# A nanobody against a Bacillaceae SH3 domain-containing protein

The binder, a nanobody, covers a patch of strands and loops on an SH3 domain-containing protein from Bacillaceae. This surface mixes aromatic rings with charged and polar side chains. The structures and outcomes here all come from computation, not measurement.

Target sequence: MIQDKQCNMFKVMKQHKSSYPNPIQLSKNQAVIAGEKYSGNESWERWVYCFTLDKKLEGWVPEQIIKKVGKEALIIEDYIAKELNVEVGERIIKRKELNGWLWVKNVETEEEGWVPQENVKPIAVEE

Starting nanobody: QVQLVESGGGSVQAGGSLRLSCAASGYTSSIPFMGWFRQAPGKEREGVAALSTGLGNTYYADSVKGRFTVSLDNAKNTVYLQMNSLKPEDTALYYCAASRPGPSPGIGVENYEYWGQGTQVTVSA

Co-folded model of the target and the binder:
Amino acid sequence: MIQDKQCNMFKVMKQHKSSYPNPIQLSKNQAVIAGEKYSGNESWERWVYCFTLDKKLEGWVPEQIIKKVGKEALIIEDYIAKELNVEVGERIIKRKELNGWLWVKNVETEEEGWVPQENVKPIAVEE
Amino acid sequence: QVQLVESGGGSVQAGGSLRLSCAASGYTSSIPFMGWFRQAPGKEREGVAALSTGLGNTYYADSVKGRFTVSLDNAKNTVYLQMNSLKPEDTALYYCAASRPGPSPGIGVENYEYWGQGTQVTVSA
Repeated sequence: MIQDKQCNMFKVMKQHKSSYPNPIQLSKNQAVIAGEKYSGNESWERWVYCFTLDKKLEGWVPEQIIKKVGKEALIIEDYIAKELNVEVGERIIKRKELNGWLWVKNVETEEEGWVPQENVKPIAVEE
Repeated sequence: QVQLVESGGGSVQAGGSLRLSCAASGYTSSIPFMGWFRQAPGKEREGVAALSTGLGNTYYADSVKGRFTVSLDNAKNTVYLQMNSLKPEDTALYYCAASRPGPSPGIGVENYEYWGQGTQVTVSA
């Protein structure tokens, strides 16, 4: 099988920095309060603003991981809105992609988090 | 089209205070994060503070924690930045910004889509 570089290795082309303590963190089957779906710029329409039931955490959640069951909204897979700080030239391994963001692992630091897809480019894995 | 208008800038002596305002209009849905950013001459734009319009959670750059407070008047769609104990290093053009959707905008410049024109803050030694 040819190594699929689109699913694996990327290089950071533009730095990404975020300082966001206490990102929303959700477990599979957790109920949430699903608020507004984004309706501004159509490029961003697959995000729903959610709150934990105890209202301690809030954030945008990809619509794809929210299941409506009657009047309830349940999370269908674990999700944490943790962004990863990365510098130009760093190498990252793509684990998941949602709505223009990649969940990645930084090769050097082994830290994981979301980075914007537009800030990275796939690289070929030789040998 | 989203419009953000900053006001309240000016000159002040070190140790003084200023309050910036940002009036937001022209959007079709709630903007869940609003932020303040600044750019000093010869430097990159950096995040200063941000606030969620939902739960009111606030976020600050380490350099301003304990000195600056961000707040929101929901009725007026206006975000404020109260700046106390100002230092010459706080001299910059201050911008208001509104976030795009994404995991966690915080105070990261790249997570903000709409920007005001800026208001100047000058702090004399």

Numbering is sequential along each chain, with no antibody scheme. Every edit is in one of the binder's three loops, CDR1 to CDR3, and each mutant is built from and compared with the best design so far.

## The strand face and the aromatic cluster

What do G54T and L55Q in CDR2 do together with G106R in CDR3?

Result: The mutant ranks worse. The binder's Leu55 lay against target Phe51, Lys55, Leu57 and Glu58, whereas the polar Gln55 meets Tyr49 in a shifted pose. Thr54 reaches target Tyr38 and Arg106 pairs with target Glu83, but these additions apparently cannot offset the displacement.

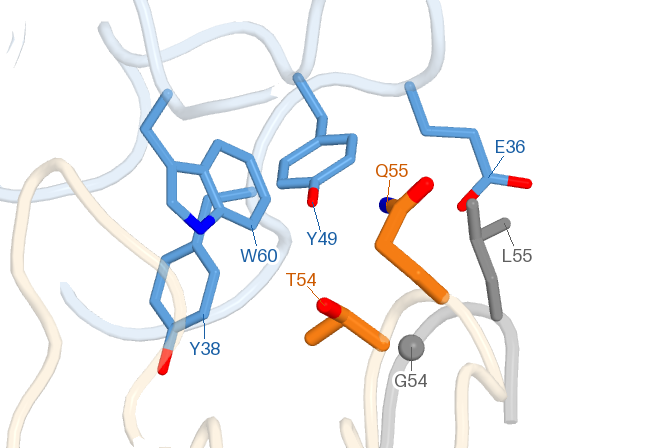
L55Q and G54T near target Tyr38, Tyr49 and Trp60, with the old binder laid onto the new pose, old side chains gray, new ones orange and target residues blue. The close-ups each come from a single predicted structure, whose polar contacts are dashed; the description keeps to bonds found in a majority of the models.

How does S30D in CDR1 fare with P101L in CDR3?

Result: Predicted affinity falls sharply, and no reliable binding arrangement emerges. The binder's Ser30 hydrogen-bonded to target Glu36, which may repel an aspartate. Its Pro101 nestled among target Tyr38, Trp44, Trp47 and Trp60, a cluster well suited to proline's compact ring. Either edit could be responsible.

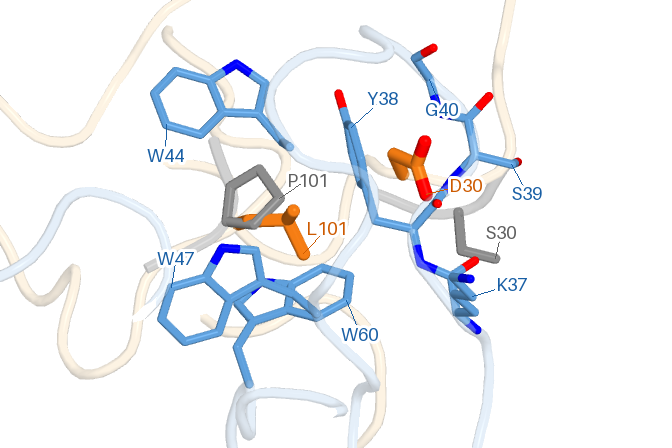
P101L and S30D laid onto the earlier pose, near target Tyr38, Trp44, Trp47 and Trp60.

What follows from S29A and F33H in CDR1, plus S104L in CDR3?

Result: There is a predicted loss. The binder's Phe33 rested on target Tyr20 and Tyr49, but His33 only grazes Tyr49. Leu104 still meets target Tyr20 while giving up the backbone hydrogen bonds to Ser18 and Glu83. Position 29 is marginal either way.

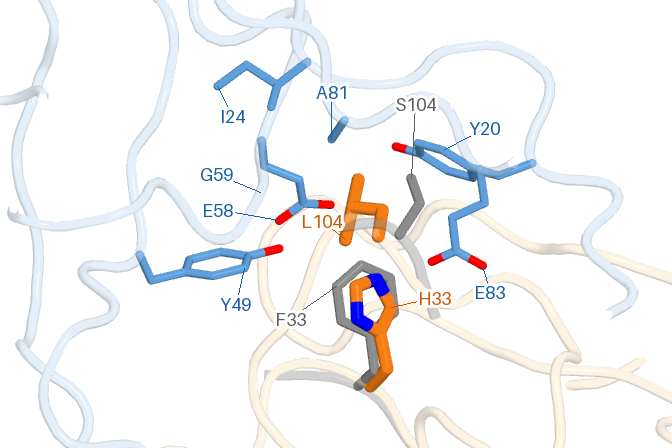
S104L and F33H near target Tyr20, Tyr49 and Glu83.

What about P32Y in CDR1 with P105L and G108E in CDR3?

Result: The edits are predicted to stabilize the complex, and all three carry forward. The binder's Tyr32 retains proline's contacts with target Tyr49 and Trp60, extends to Phe51 and hydrogen-bonds to the backbone of Glu36. Leu105 and Glu108 replace residues that hardly reached the target, settling against its Tyr20 and Lys17 respectively. The added coverage plausibly helps, though no edit is tested alone.

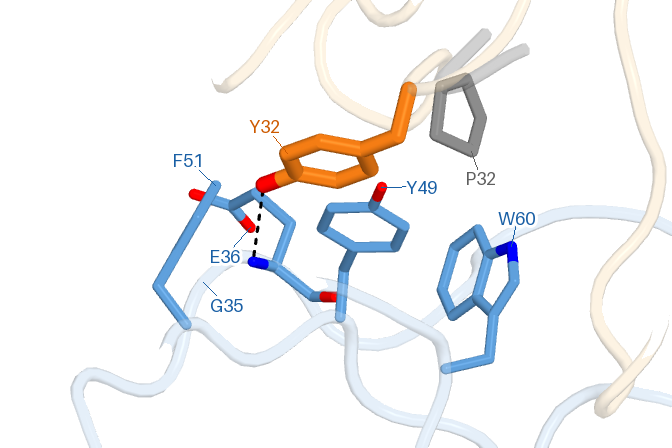
P32Y beside target Glu36, Tyr49, Phe51 and Trp60.

Can CDR3 accommodate P101I, G102Y and N111I?

Result: Predicted affinity drops steeply, leaving no dependable model of the complex. The binder loses its Pro101 ring, and tyrosine adds bulk where Gly102 skimmed target Trp47, Trp60 and Trp101. Crowding is a reasonable guess. The binder's Asn111 had little contact to lose.

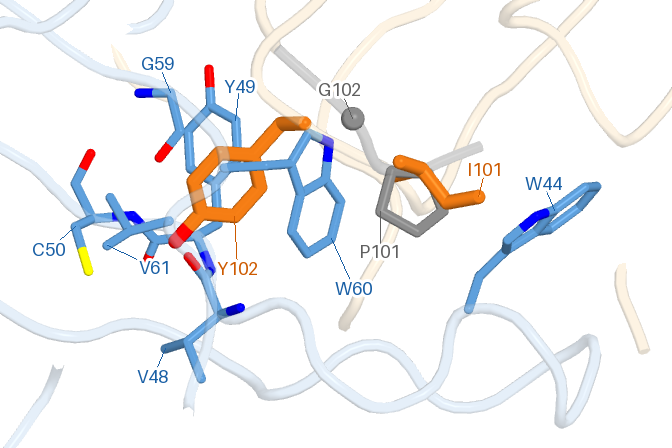
P101I and G102Y laid onto the earlier pose, near target Trp44, Tyr49 and Trp60.

## Around target Glu58, Tyr20 and Tyr38

What happens with S52T in CDR2 and L105P and N111D in CDR3?

Result: The mutant ranks far worse, and its placement is uncertain. Threonine adds a branch where the binder's Ser52 hydrogen-bonded to target Glu58. Proline removes the leucine that covered target Tyr20, while Asp111 puts charge near target Trp101. The starting design tolerated Pro105, so that reversal alone is an unconvincing explanation.

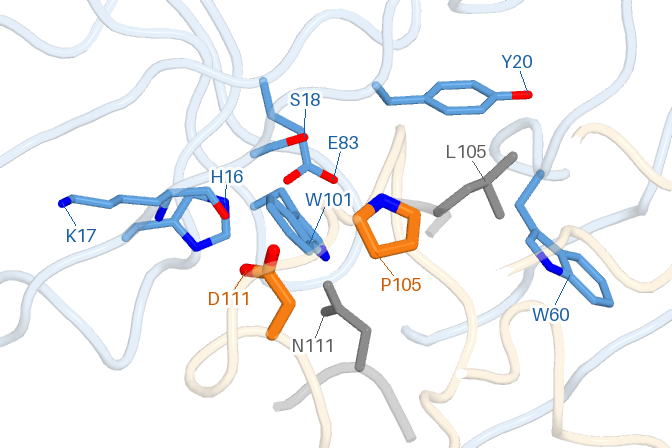
L105P and N111D near target Tyr20, Glu83 and Trp101.

Does S30N in CDR1, with S99Q and I107L in CDR3, make a difference?

Result: The ranking is essentially unchanged, and the edits are not kept. The binder's Asn30 preserves serine's hydrogen bond to target Ser39 and adds contact with Tyr38. Neither Gln99 nor Leu107 engages the target consistently, and their predecessors did little there too.

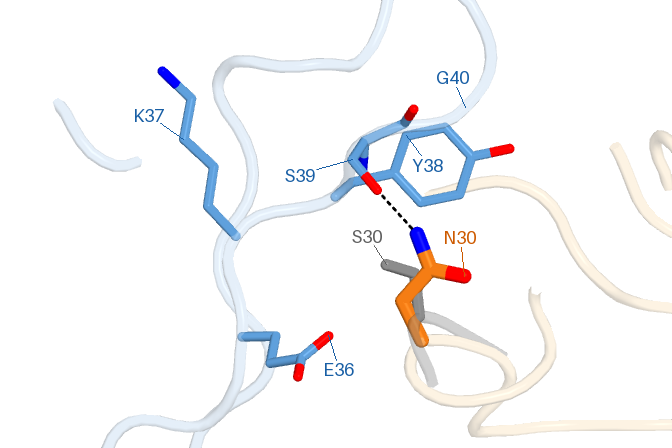
S30N near target Tyr38 and Ser39.

How do L105I and E108L affect CDR3?

Result: The predicted effect is negative. The binder's Ile105 meets target Trp60 instead of Tyr20, suggesting that side-chain shape matters here. Leu108 still touches target Lys17 but lacks glutamate's complementary charge. The binder's Tyr32 also loses target Phe51.

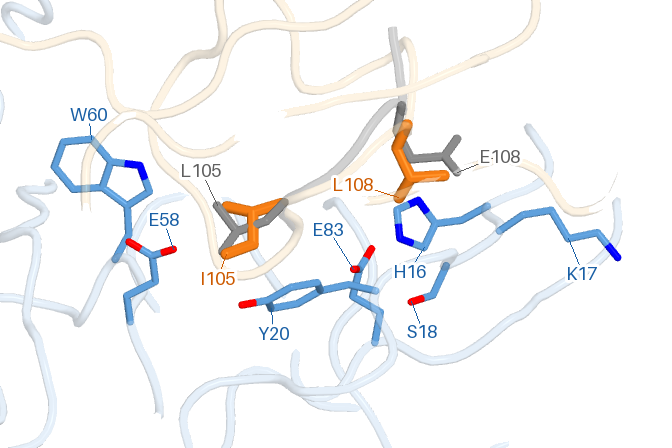
L105I and E108L near target Lys17, Tyr20 and Trp60.

What comes of F33L, S52R and G102N, one in each loop?

Result: The predicted loss is large, with no trustworthy pose. The binder gives up its Phe33 ring against target Tyr20 and gains bulk at 102, near the target's tryptophans. Arg52 could in principle pair with target Glu58, but may be too long for serine's place.

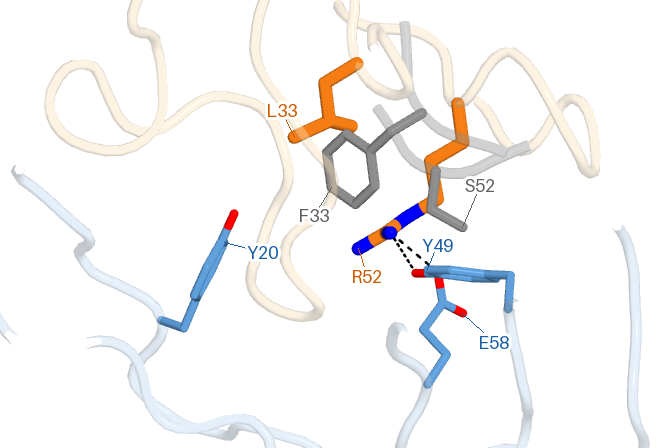
S52R and F33L near target Tyr20, Tyr49 and Glu58.

What if S52N in CDR2 accompanies R100W in CDR3?

Result: This pair is predicted to destabilize the complex greatly. The binder's Asn52 hydrogen-bonds to target Tyr20 instead of Glu58, and its Asn57 loses a bond to Glu58 as well. Trp100 keeps contact with target Trp44 but cannot reproduce arginine's salt bridge to Glu118. New CDR1 hydrogen bonds do not appear to compensate.

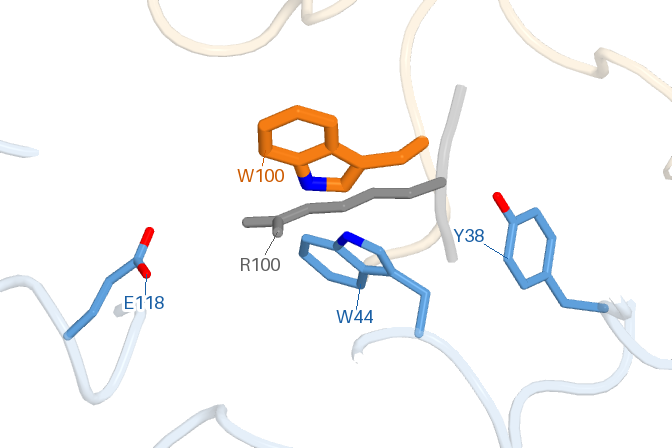
R100W near target Tyr38, Trp44 and Glu118.

How does CDR2 respond to L55Y and Y59K?

Result: Predicted affinity falls a long way, and the binder finds no convincing position. Its Leu55 fitted beside target Phe51 and Leu57, where tyrosine may be too large. Its Tyr59 lay against target Pro21 and hydrogen-bonded to the backbone of Ser19, a dual role that a flexible lysine may fill poorly.

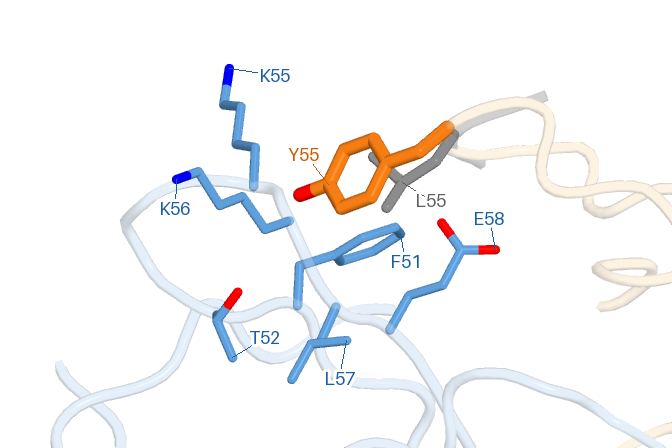
L55Y near target Phe51, Lys55, Leu57 and Glu58.

What is the effect of Y32T in CDR1, S52E in CDR2 and S99L in CDR3?

Result: The combination ranks much worse. The binder's Thr32 retains target Tyr49 and Trp60 but loses Glu36 and Phe51. Glu52 brings negative charge close to target Glu58, and the binder's Asn57 again loses its bond there. Leu99 makes no lasting contact.

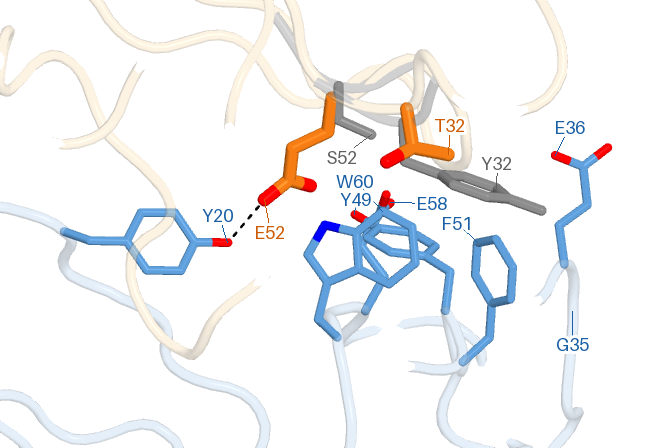
Y32T and S52E near target Glu36, Tyr49, Phe51 and Glu58.

## CDR3 and the target's loops

What do S99Q and G102A do in CDR3?

Result: Predicted affinity rises, and both edits are kept. The binder's Ala102 sets a methyl group against target Trp101, which glycine only brushed. Gln99, like serine, makes little contact, and the binder's Arg100 loses its salt bridge. Since S99Q appeared earlier in a neutral mutant, alanine is the likelier contributor, though this is not isolated.

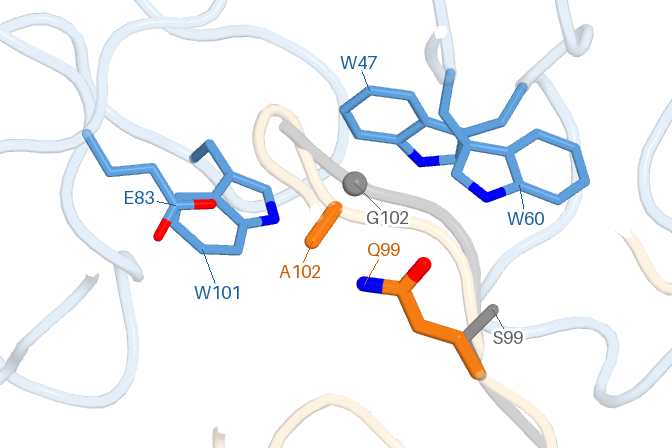
G102A and S99Q near target Trp47, Trp60 and Trp101.

How does S52G in CDR2 combine with S104E and E108R in CDR3?

Result: There is a predicted gain, and this becomes the best design so far. The binder's Glu104 keeps serine's bonds to target Ser18 and Glu83 and adds hydrogen bonds to the backbone of Ser19, Tyr20 and Glu83. Arg108 trades a bond to the backbone of target Ser19 for one to that of Lys17. It also forms a salt bridge with target Glu83, perhaps easing the repulsion between that residue and Glu104. Gly52 gives up serine's bond to target Glu58.

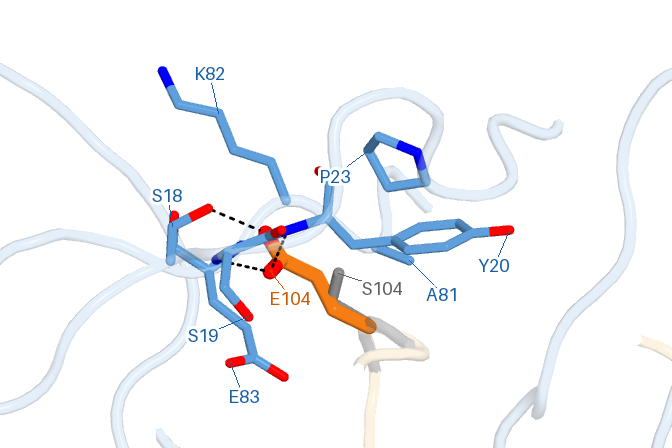
S104E near target Ser18, Ser19, Tyr20 and Glu83.

What follows from G52I in CDR2 and R100A in CDR3?

Result: The predicted effect is strongly negative. The binder's Ile52 adds bulk with little contact, while Ala100 still touches target Trp44. Elsewhere, the binder's Tyr32 loses target Gly35, Phe51 and its bond to Glu36, so the damage may be indirect.

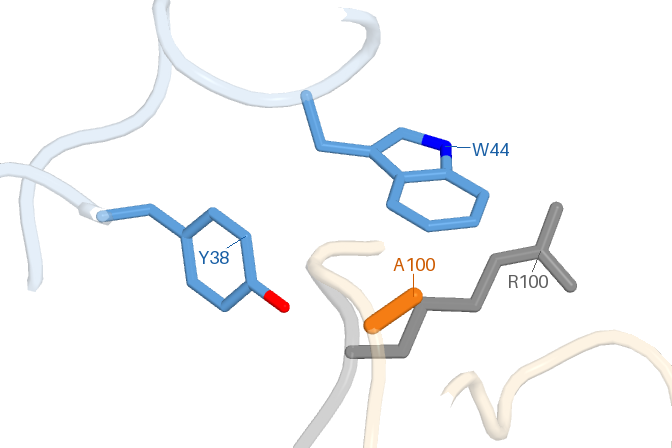
R100A near target Tyr38 and Trp44.

What about R100W with L105K, both in CDR3?

Result: The mutant ranks far worse. The binder's Trp100 meets target Tyr38 in place of Trp44. Lys105 keeps leucine's contacts with target Tyr20 and Glu58 and bonds to the Glu58 backbone, but placing its charge among the target's Tyr20 and Tyr49 rings may be costly. The binder's Tyr59 also loses target Ser19 and Pro21.

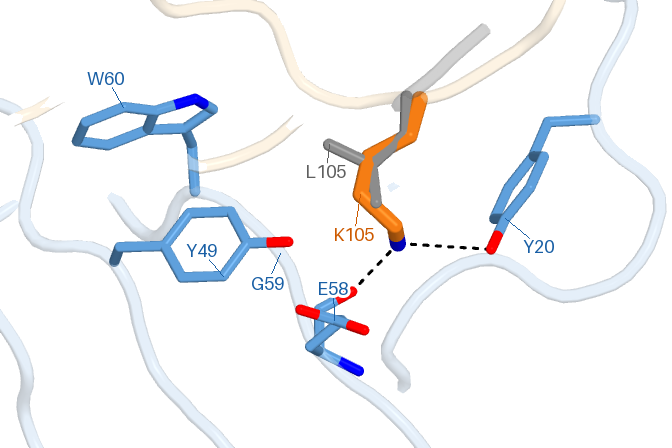
L105K near target Tyr20, Tyr49 and Glu58.

How do G54S and Y59R in CDR2 fare with E113P in CDR3?

Result: A large predicted loss follows, without a reliable structure. The binder's Glu113 hydrogen-bonded to target Tyr38 and the backbone of Asn41, which a proline side chain cannot do. Arg59 removes the ring beside target Tyr20 and Pro21, and Ser54 enlarges a glycine near target Phe51. Their separate effects are unknown.

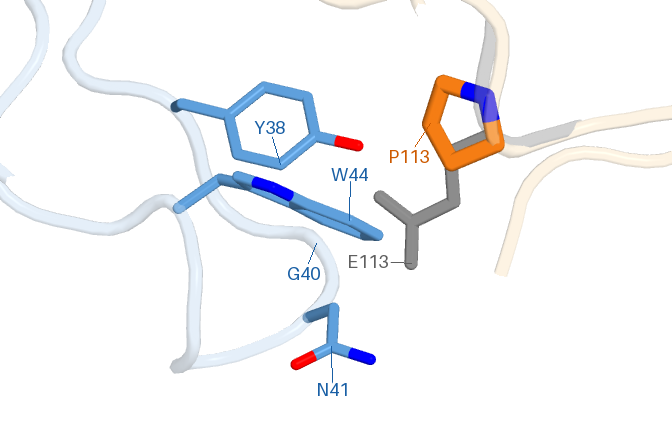
E113P laid onto the earlier pose, near target Tyr38, Asn41 and Trp44.

## The whole interface

The best design overall carries P32Y, S52G, S99Q, G102A, S104E, P105L and G108R relative to the start. It ranks far better than the starting nanobody, and its interface is predicted with confidence.

Final nanobody: QVQLVESGGGSVQAGGSLRLSCAASGYTSSIYFMGWFRQAPGKEREGVAALGTGLGNTYYADSVKGRFTVSLDNAKNTVYLQMNSLKPEDTALYYCAAQRPAPELGIRVENYEYWGQGTQVTVSA

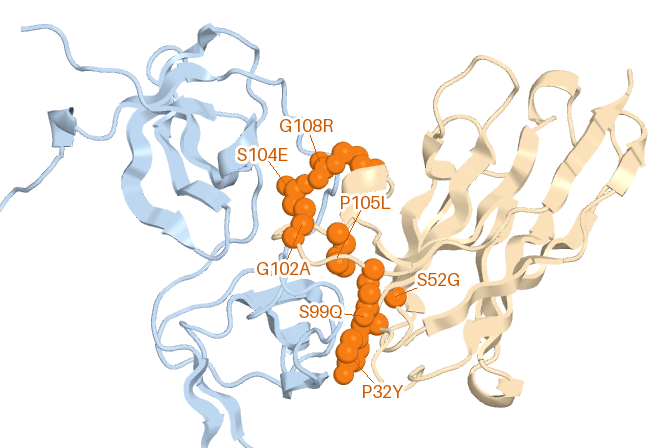
The final complex, with the target pale blue, the binder pale orange and side chains that differ from the start shown as orange spheres.

Because edits came in groups, the preferences at single positions are inferences. The predictions favor compact binder residues against the target's aromatic cluster: Pro101 among Tyr38, Trp44, Trp47 and Trp60, Ala102 against Trp101, and Pro103 between Trp47, Trp101 and Trp114. Along the strand face, they favor the binder's Tyr32 across target Glu36, Tyr49 and Phe51, with Leu55 beside Phe51. Target Tyr20 is covered by the binder's Tyr59 and Leu105.

The favored polar contacts join binder Glu104 to the target's Ser18 to Tyr20 loop, binder Arg108 to target Glu83, binder Asn57 to target Glu58, and binder Glu113 to target Tyr38 and Asn41.

On the binder, the predictions argue against anything larger than serine at 52 or alanine at 102, and against replacing Arg100 or Pro101. They also disfavor trading away the rings at 32, 33 and 59, or swapping the leucines at 55 and 105 for polar side chains.